Q: The target is the HPr-rel-A system PqqD family peptide chaperone from Kordiimonas.

Target sequence: MPQGDKIYNDDRWLWYADQSHFSVEALGDISYVYCRRSGSTHVFNLVSIEMLQYLTIAPRRVSELVEAFPSILGVSREECPRGFVKRIFAELDDAGLLTARAAGGKP

Starting antibody Fv, with heavy (HC) and light (LC) chains each numbered sequentially: VH: QVQLQESGPGLVKPSETLSLTCTVSGGSSMSFGLSWIRQPPGKGLEWIGYINEKGNTDYNPSLRSRVTISVDTSKNQFSLKLSSVTAADTAVYYCARWLDLGLSSPNVNLIWGQGTMVTVSS VL: DIQMTQSPSSLSASVGDRVTITCQASQDLGDYTNWYQQKPGKAPKLLIYDADDPQTGVPSRFSGSGSGTDFTFTISSLQPEDIATYYCQQALEDPLTFGLGTKVDIK

Predicted starting complex, target first:
Amino acid sequence: MPQGDKIYNDDRWLWYADQSHFSVEALGDISYVYCRRSGSTHVFNLVSIEMLQYLTIAPRRVSELVEAFPSILGVSREECPRGFVKRIFAELDDAGLLTARAAGGKP
Amino acid sequence: QVQLQESGPGLVKPSETLSLTCTVSGGSSMSFGLSWIRQPPGKGLEWIGYINEKGNTDYNPSLRSRVTISVDTSKNQFSLKLSSVTAADTAVYYCARWLDLGLSSPNVNLIWGQGTMVTVSS
Amino acid sequence: DIQMTQSPSSLSASVGDRVTITCQASQDLGDYTNWYQQKPGKAPKLLIYDADDPQTGVPSRFSGSGSGTDFTFTISSLQPEDIATYYCQQALEDPLTFGLGTKVDIK
Repeated sequence: MPQGDKIYNDDRWLWYADQSHFSVEALGDISYVYCRRSGSTHVFNLVSIEMLQYLTIAPRRVSELVEAFPSILGVSREECPRGFVKRIFAELDDAGLLTARAAGGKP
Repeated sequence: QVQLQESGPGLVKPSETLSLTCTVSGGSSMSFGLSWIRQPPGKGLEWIGYINEKGNTDYNPSLRSRVTISVDTSKNQFSLKLSSVTAADTAVYYCARWLDLGLSSPNVNLIWGQGTMVTVSS
Repeated sequence: DIQMTQSPSSLSASVGDRVTITCQASQDLGDYTNWYQQKPGKAPKLLIYDADDPQTGVPSRFSGSGSGTDFTFTISSLQPEDIATYYCQQALEDPLTFGLGTKVDIK
């Protein structure tokens, strides 16, 4: 049974980034991301933008993202611990850039 | 797989400049930085400073007036220079790789080189 | 500078014993504390990051706990290969600082 109100550890949820909700302006190795719903601008490095783009392509379970992300960056698991992947994910969600939907739905 | 190797002279004379290189092989260049840490014989660890992939540095205030950390992006090499050395600078010098998340990222030294001993002696 | 007070400075224990090492920070770190193992003649190796997250490949007998100012590192069943010096490190602000180390030996 899931505990509390956290849905990050619940594989019944798929997470994605909806491009209609934000805009990205890259300036070298930094990107400015404007969230249309909040009106806030956030500064992200290339690692955070790689995750945002990965979630823009298709909805993912958090468990799938955590396991796949080192390969997406082209690095080893030792260089990209699971806790780091979860931290990046949480910060993108806290910035209002991610959406969850139930995985039981039909495409 | 990522490997780090420190290199440089093992013996440096007092008042001269200690110069070390850390060569990174097999790794991605994406958002990784490098720290320099030293350990005097029989003693604990002292953080010297770090450099991120953009070349931005921060140094231990105790060493700031004497230390320069730099990167040569064409050679995938990081350098440490410590000027005006004394016997107190005798130590094993390590480089260590960390992932720069850019947000509320902790500085975690994920992978360390094997270290190189530098002795300051006349 | 944030001071990390690590204790004990050394200990001896038998194979199979539970070993506990503590660090106390001079200010609130949240969970920004790391633990390193250094075997004689070798470089330090990361075991625990963010107070309680193990690095990939770290045996399950190693664990960390705590938040704020008080942190604990535990070896649940000491093994001969665990002879080493263990260091805590705060990762909250520069200059990054280490505890003085705890030398662990087998009786």

A: All structures and binding effects described here are predictions, not measurements.

Q: Is binding tighter or looser after HC Ser28 to Leu and HC Asp100 to His?

A: Much looser, as predicted. HC Ser28 only grazes the target, while HC Asp100 makes a backbone hydrogen bond with target Asn45. The candidate has no reliable docked position, so neither replacement can be singled out.

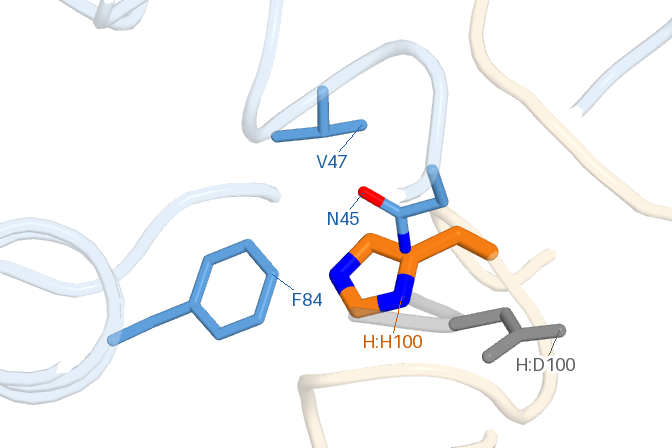
HC Asp100 to His near target Asn45, Val47 and Phe84, with the old side chain gray, the new one orange and the target blue. Only one of the repeated predictions is pictured each time, with dashes for its possible hydrogen bonds; only those that persist from model to model count as bonds in the text.

Q: Do HC Leu99 to Ile and LC Tyr49 to Asn help the binder stick?

A: No, predicted binding is far worse. HC Leu99 rests on target Phe84, and LC Tyr49 covers target Pro81, Gly83 and Phe84 while hydrogen-bonding to the Gly83 backbone. The new arrangement is uncertain, but Asn is probably too small and polar to replace that ring.

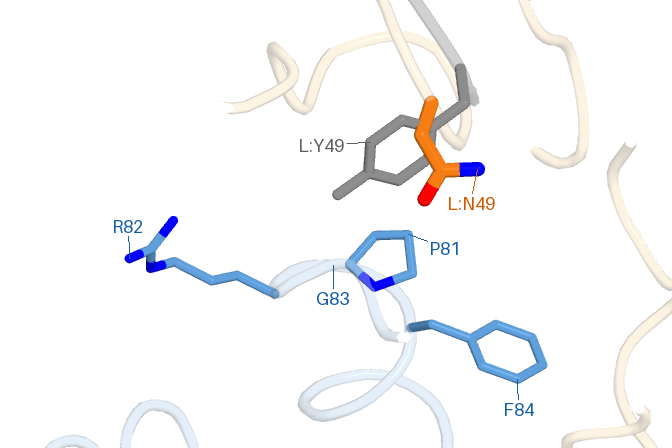
LC Tyr49 to Asn beside target Pro81, Gly83 and Phe84.

Q: What's the verdict on HC Asp100 to Asn, Leu101 to Gly and Pro106 to Thr, with LC Tyr49 to Leu?

A: Unfavourable, with weaker predicted binding and no dependable pose. HC Pro106 contributes little contact, and HC Asp100 bonds through backbone. The likelier costs are losing the LC Tyr49 ring and the HC Leu101 side chain, which lies against target Phe84 and Ile88.

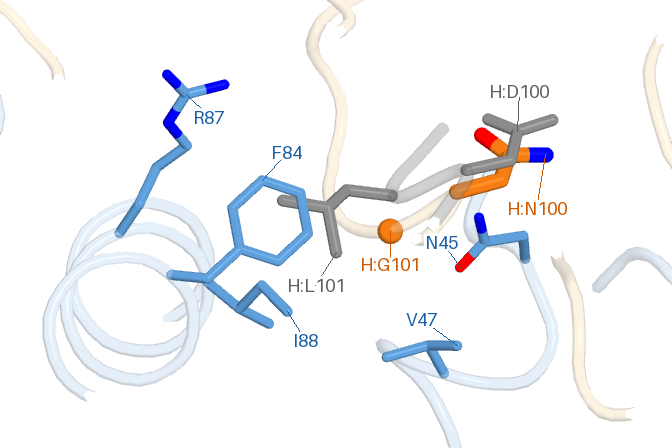
HC Leu101 to Gly and Asp100 to Asn near target Asn45, Phe84 and Ile88.

Q: Tighter or looser with HC Ser31 to Tyr, HC Lys54 to Trp and LC Gln55 to Leu?

A: Much tighter in the prediction, and this becomes the current lead. Where HC Ser31 meets only target Val47, Tyr also reaches Leu46 and Leu73 and hydrogen-bonds to Glu50. HC Trp54 extends the contact with target Asp29 to Ile30 and Asn45. LC Leu55 trades a hydrogen bond to the target Glu78 backbone for contact with Pro81. The rings plausibly help by burying more surface, though their shares are unknown.

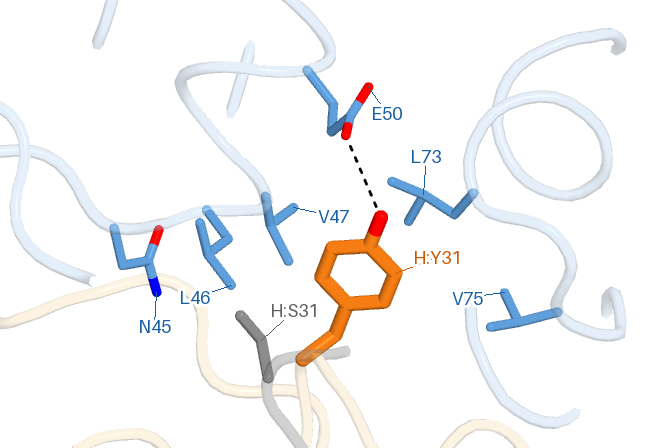
HC Ser31 to Tyr among target Leu46, Val47, Glu50 and Leu73.

Q: Does the binder hold on better with HC Tyr31 to Thr and LC Tyr32 to Phe?

A: No, computed binding falls sharply, and the docking becomes uncertain. LC Tyr32 only brushes target Arg87 in the current lead. The larger loss is probably at HC 31, where Thr is too short to span the hydrophobic patch and reach target Glu50.

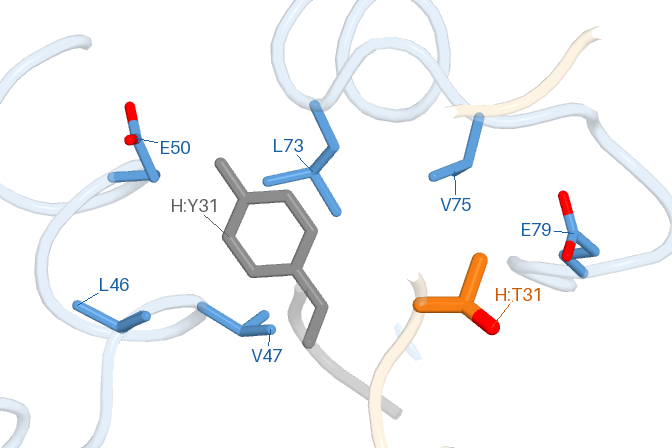
HC Tyr31 to Thr, laid onto the earlier pose, near target Val47, Glu50 and Leu73.

Q: And the verdict on HC Asn52 to Thr, Asp100 to Gln and Leu101 to Tyr, with LC Leu55 to Gln?

A: Favourable: predicted binding improves, and all are carried forward. HC Tyr101 keeps Leu's contacts with target Phe84 and Ile88 and adds Arg87, whose flat, charged tip suits an aromatic neighbour. HC Gln100 preserves the backbone bond to target Asn45, and LC Gln55 regains its bond to target Glu78. HC 52 has no lasting contact either way. Elsewhere, HC Asn56 gains a hydrogen bond to target Asp29, while HC Ser104 and Ser105 lose theirs to target Glu91.

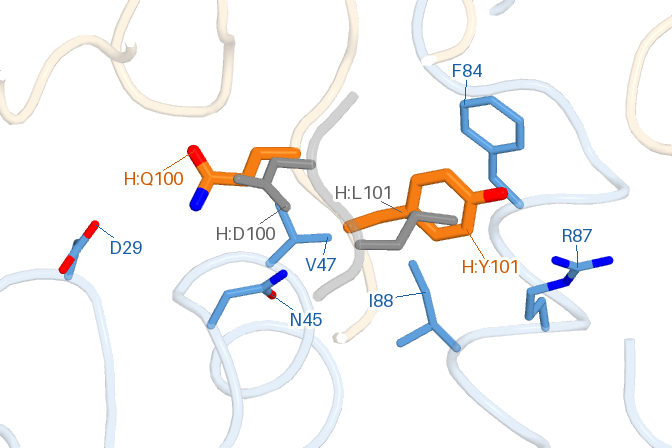
HC Leu101 to Tyr and Asp100 to Gln near target Asn45, Phe84, Arg87 and Ile88.

Q: Tighter or looser after HC Leu110 to Gly and LC Tyr49 to Arg?

A: Far looser, by prediction. HC Gly110 gives up Leu's contacts with target Glu79, Pro81 and Phe84. LC Arg49 still meets target Gly83 and Phe84, but loses Pro81 and the backbone hydrogen bond. LC Gln55 also loses its bond to target Glu78, suggesting that the grip on this whole stretch slackens.

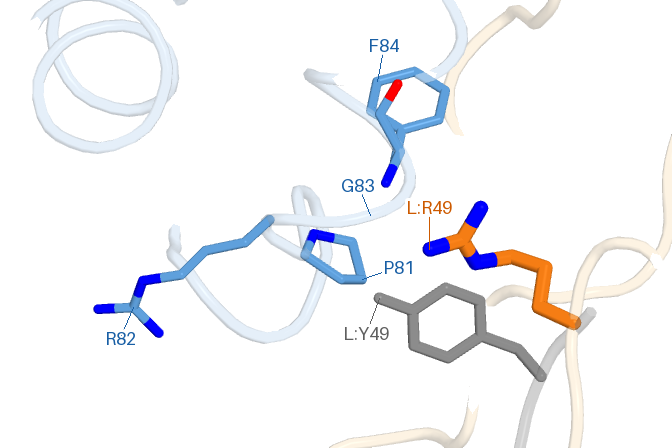
LC Tyr49 to Arg beside target Pro81, Gly83 and Phe84.

Q: Would HC Trp54 to Ser, HC Gly102 to Ser and LC Asp31 to Lys improve attachment?

A: No, predicted binding stays roughly level, and the current lead remains. HC Ser54 sheds most of Trp's contact, HC Ser102 lacks Gly's backbone bond to target Asn45, and LC Lys31 forfeits the salt bridge to target Arg87. HC Tyr101 gains a backbone bond to target Ser48, but the contacts do not really explain why the losses cost so little.

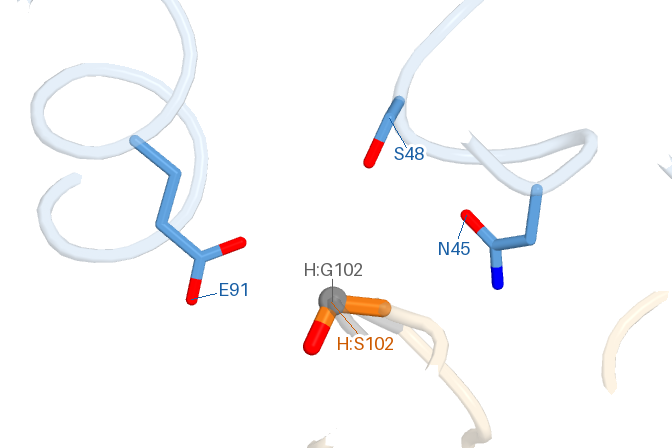
HC Gly102 to Ser near target Asn45, Ser48 and Glu91.

Q: What's the verdict on HC Tyr31 to Val and Arg97 to Phe?

A: Strongly unfavourable, with much weaker predicted binding and no trustworthy placement. Val lacks the reach and hydroxyl of HC Tyr31, and Phe cannot reproduce the salt bridge from HC Arg97 to target Glu79. Either loss could be responsible.

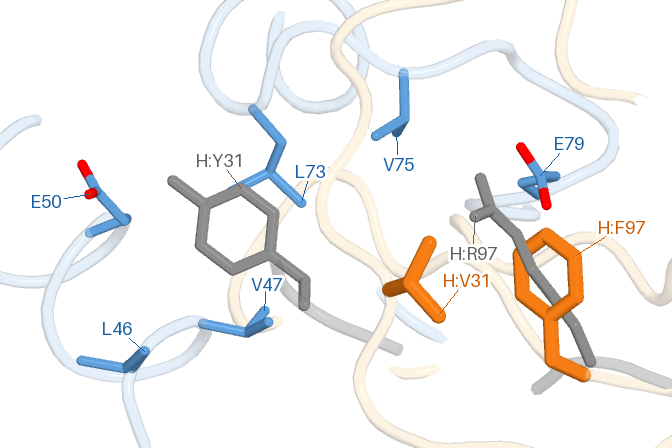
HC Tyr31 to Val and Arg97 to Phe, laid onto the earlier pose, near target Glu50, Leu73 and Glu79.

Q: Tighter or looser with HC Phe32 to Leu, Asn56 to Thr, Leu103 to Phe and Leu110 to Thr?

A: Looser, the prediction says. HC Leu32 still meets target Val75 and Glu79, and HC Thr56 still bonds to target Asp29. HC Phe103 keeps target Phe44 and adds contact and a backbone bond with Glu91. HC Thr110 retains target Phe84 but loses Glu79 and Pro81. With gains and losses mixed, the cause is unclear.

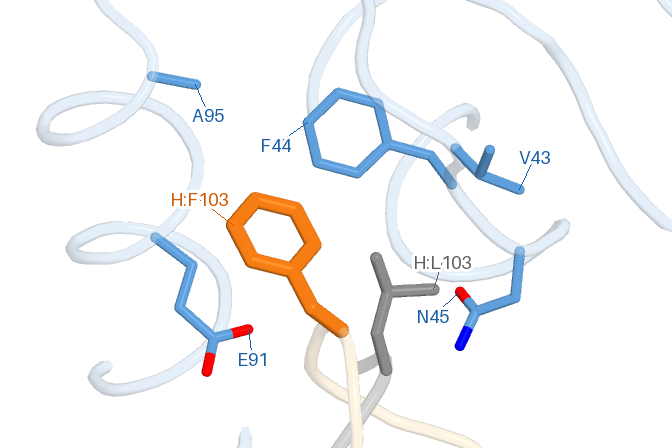
HC Leu103 to Phe near target Phe44 and Glu91.

Q: Do HC Arg97 to Asn, HC Leu99 to Tyr and LC Asp31 to Arg strengthen the hold?

A: No, modelled binding is far worse, and the complex is poorly defined. The salt bridges to target Glu79 and Arg87 both lose their binder partners, and Tyr may crowd the space HC Leu99 fills among target Val47, Cys80 and Phe84. Since a positive charge at LC 31 is tolerated in an earlier candidate, the HC replacements are the stronger suspects.

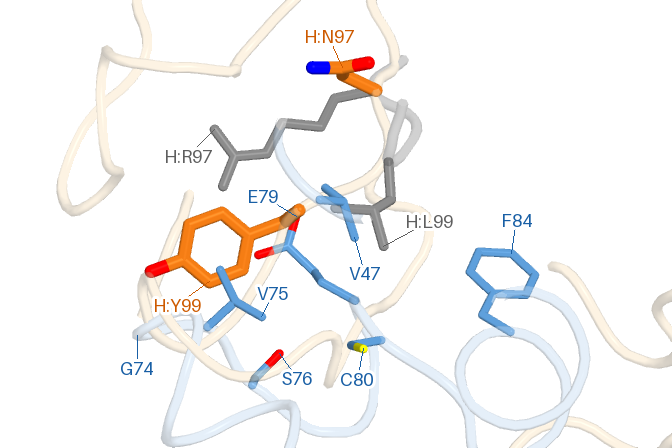
HC Leu99 to Tyr and Arg97 to Asn, laid onto the earlier pose, near target Val47, Glu79 and Phe84.

Q: Your verdict on HC Leu99 to Phe, Tyr101 to His and Leu110 to Phe, with LC Tyr32 to Phe?

A: Unfavourable: binding is predicted to weaken. HC Phe99 gains target Leu73 but leaves Phe84. HC His101 hydrogen-bonds to target Arg87 instead of lying against it, and HC Phe110 keeps Leu's partners. LC Phe32, lacking the hydroxyl, loses the bond Tyr makes to target Arg87 in the current lead. LC Tyr49 also loses its bond to target Gly83, perhaps because the added bulk shifts the fit.

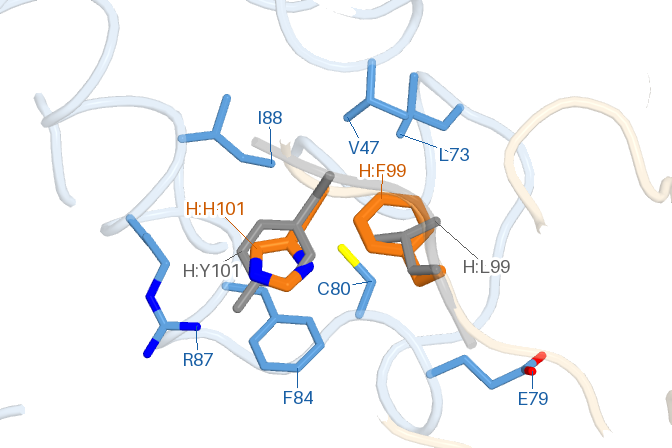
HC Leu99 to Phe and Tyr101 to His near target Leu73, Phe84 and Arg87.

Q: Tighter or looser after HC Phe32 to Pro, Trp54 to Ser and Asn56 to Thr?

A: Predicted to be much looser, with no settled pose. HC Ser54 and Thr56 each appear in earlier candidates that still dock, so suspicion falls on HC Pro32. It removes the ring lying against target Val75 and Glu79 and may distort the loop carrying HC Tyr31.

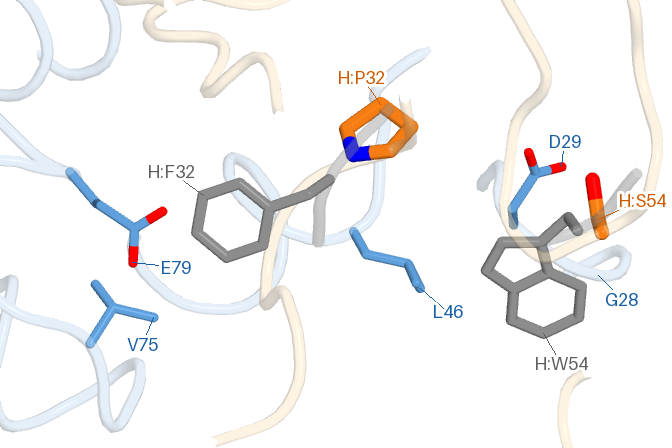
HC Trp54 to Ser and Phe32 to Pro, laid onto the earlier pose, near target Asp29, Val75 and Glu79.

Q: Does the binder stick better with HC Leu99 to Phe, Tyr101 to Phe and Gly102 to Asp?

A: No, predicted binding drops steeply, and the placement is unreliable. The rings could alter the fit around target Phe84. HC Gly102 makes a backbone bond with target Asn45, and Asp there could crowd the loop or repel nearby target Glu91, though these are only inferences.

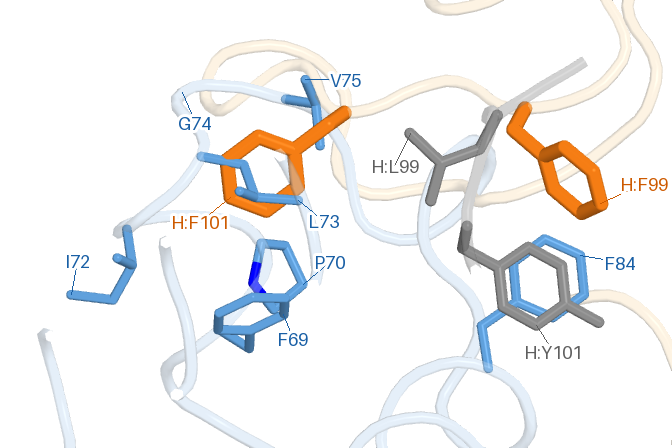
HC Leu99 to Phe and Tyr101 to Phe, laid onto the earlier pose, near target Leu73, Val75 and Phe84.

Q: What's the verdict on HC Leu103 to Val and Leu110 to Ala?

A: Favourable: computed binding improves, making this the current lead. HC Val103 keeps target Phe44 and adds contact and a backbone bond with Glu91. HC Ala110 retains target Glu79 but releases Pro81 and Phe84. The smaller pair may let the loop seat better, but Phe103 makes the same contacts in a weaker candidate, so contacts alone do not explain the gain.

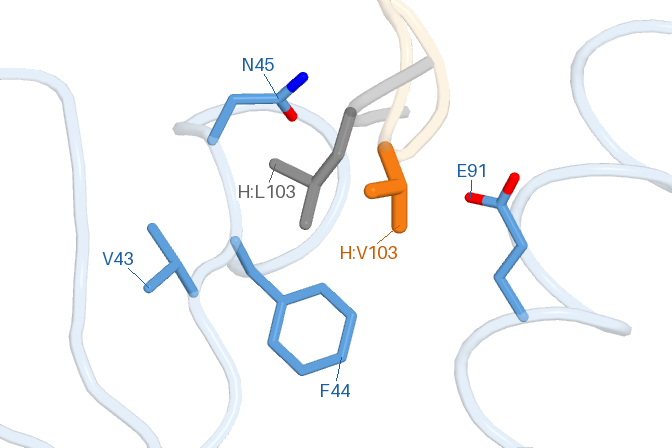
HC Leu103 to Val near target Phe44 and Glu91.

Q: Tighter or looser with HC Tyr31 to Leu, Arg97 to Lys and Val103 to Phe?

A: Far looser in the prediction, and the docking is doubtful. HC Leu31 cannot hydrogen-bond to target Glu50, and HC Lys97 keeps the charge but lacks Arg's forked tip for pairing with target Glu79. HC Phe103 docks against target Phe44 in an earlier candidate, making it a less obvious cause.

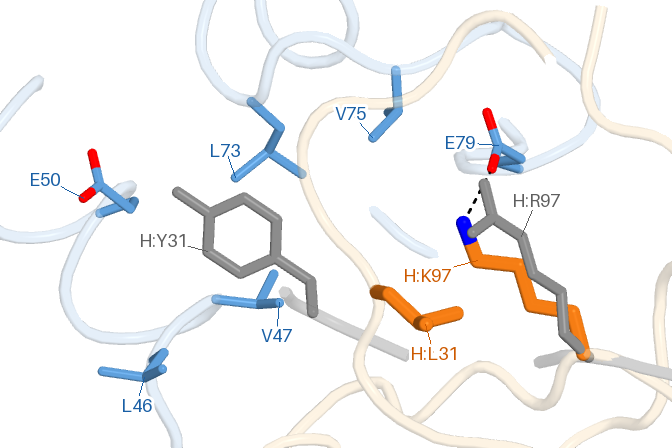
HC Tyr31 to Leu and Arg97 to Lys near target Glu50, Leu73 and Glu79.

Q: Is attachment improved by HC Gly102 to Thr with LC Tyr32 to Phe, Tyr49 to Arg and Asp50 to Tyr?

A: No, expected binding is much worse, without a credible pose. LC Tyr32 lies against target Arg87 and LC Asp50 forms a salt bridge with it. Removing that acid while replacing the LC Tyr49 ring with a positive charge probably suits this region poorly. HC Thr102 may also disturb the backbone bond to target Asn45.

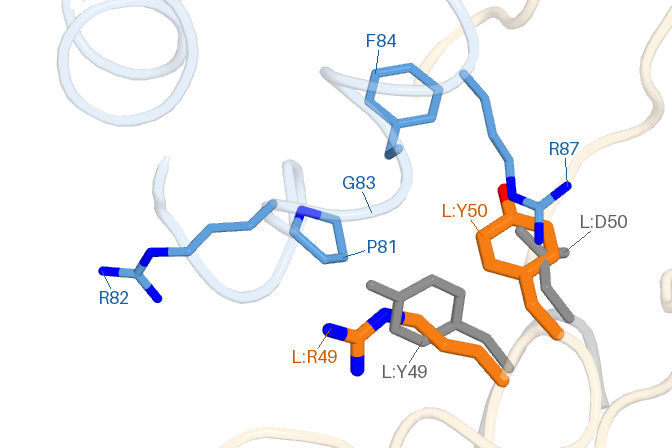
LC Tyr49 to Arg and Asp50 to Tyr near target Pro81, Phe84 and Arg87.

Q: Which design comes out best overall?

A: The current lead, predicted to bind far better than the start, with a confidently modelled interface. It carries HC Tyr31, Thr52, Trp54, Gln100, Tyr101, Val103 and Ala110, and its LC matches the original.

Final sequence: VH: QVQLQESGPGLVKPSETLSLTCTVSGGSSMYFGLSWIRQPPGKGLEWIGYITEWGNTDYNPSLRSRVTISVDTSKNQFSLKLSSVTAADTAVYYCARWLQYGVSSPNVNAIWGQGTMVTVSS VL: DIQMTQSPSSLSASVGDRVTITCQASQDLGDYTNWYQQKPGKAPKLLIYDADDPQTGVPSRFSGSGSGTDFTFTISSLQPEDIATYYCQQALEDPLTFGLGTKVDIK

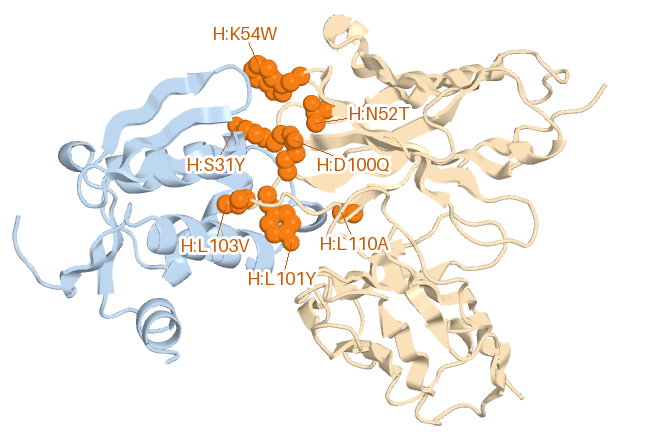
The final complex, with the target pale blue, the binder pale orange and side chains that differ from the start as orange spheres.

Q: What does this target want from a binder?

A: The predictions favour aromatic side chains that combine hydrophobic cover with polar contact: HC Tyr31 across target Leu46, Val47, Leu73 and Glu50; HC Tyr101 against target Phe84, Arg87 and Ile88; and LC Tyr49 over target Pro81 to Phe84. HC Leu99 fills the space between target Val47 and Phe84, and HC Phe32 covers target Val75.

They also favour complementary charge, with HC Arg97 at target Glu79 and LC Asp50, beside LC Tyr32, at target Arg87. Backbone bonds join HC Gln100 and Gly102 to target Asn45, and the compact HC Val103 and Ala110 work well together. HC Trp54 and LC Asp31 appear more negotiable.

Candidates fare poorly when they replace HC Tyr31, Arg97 or Leu99, or LC Tyr32 or Tyr49, or put Pro at HC 32 or Asp or Thr at HC 102. Because every replacement comes with others, these cautions rest on combinations and do not establish the effect of any single residue.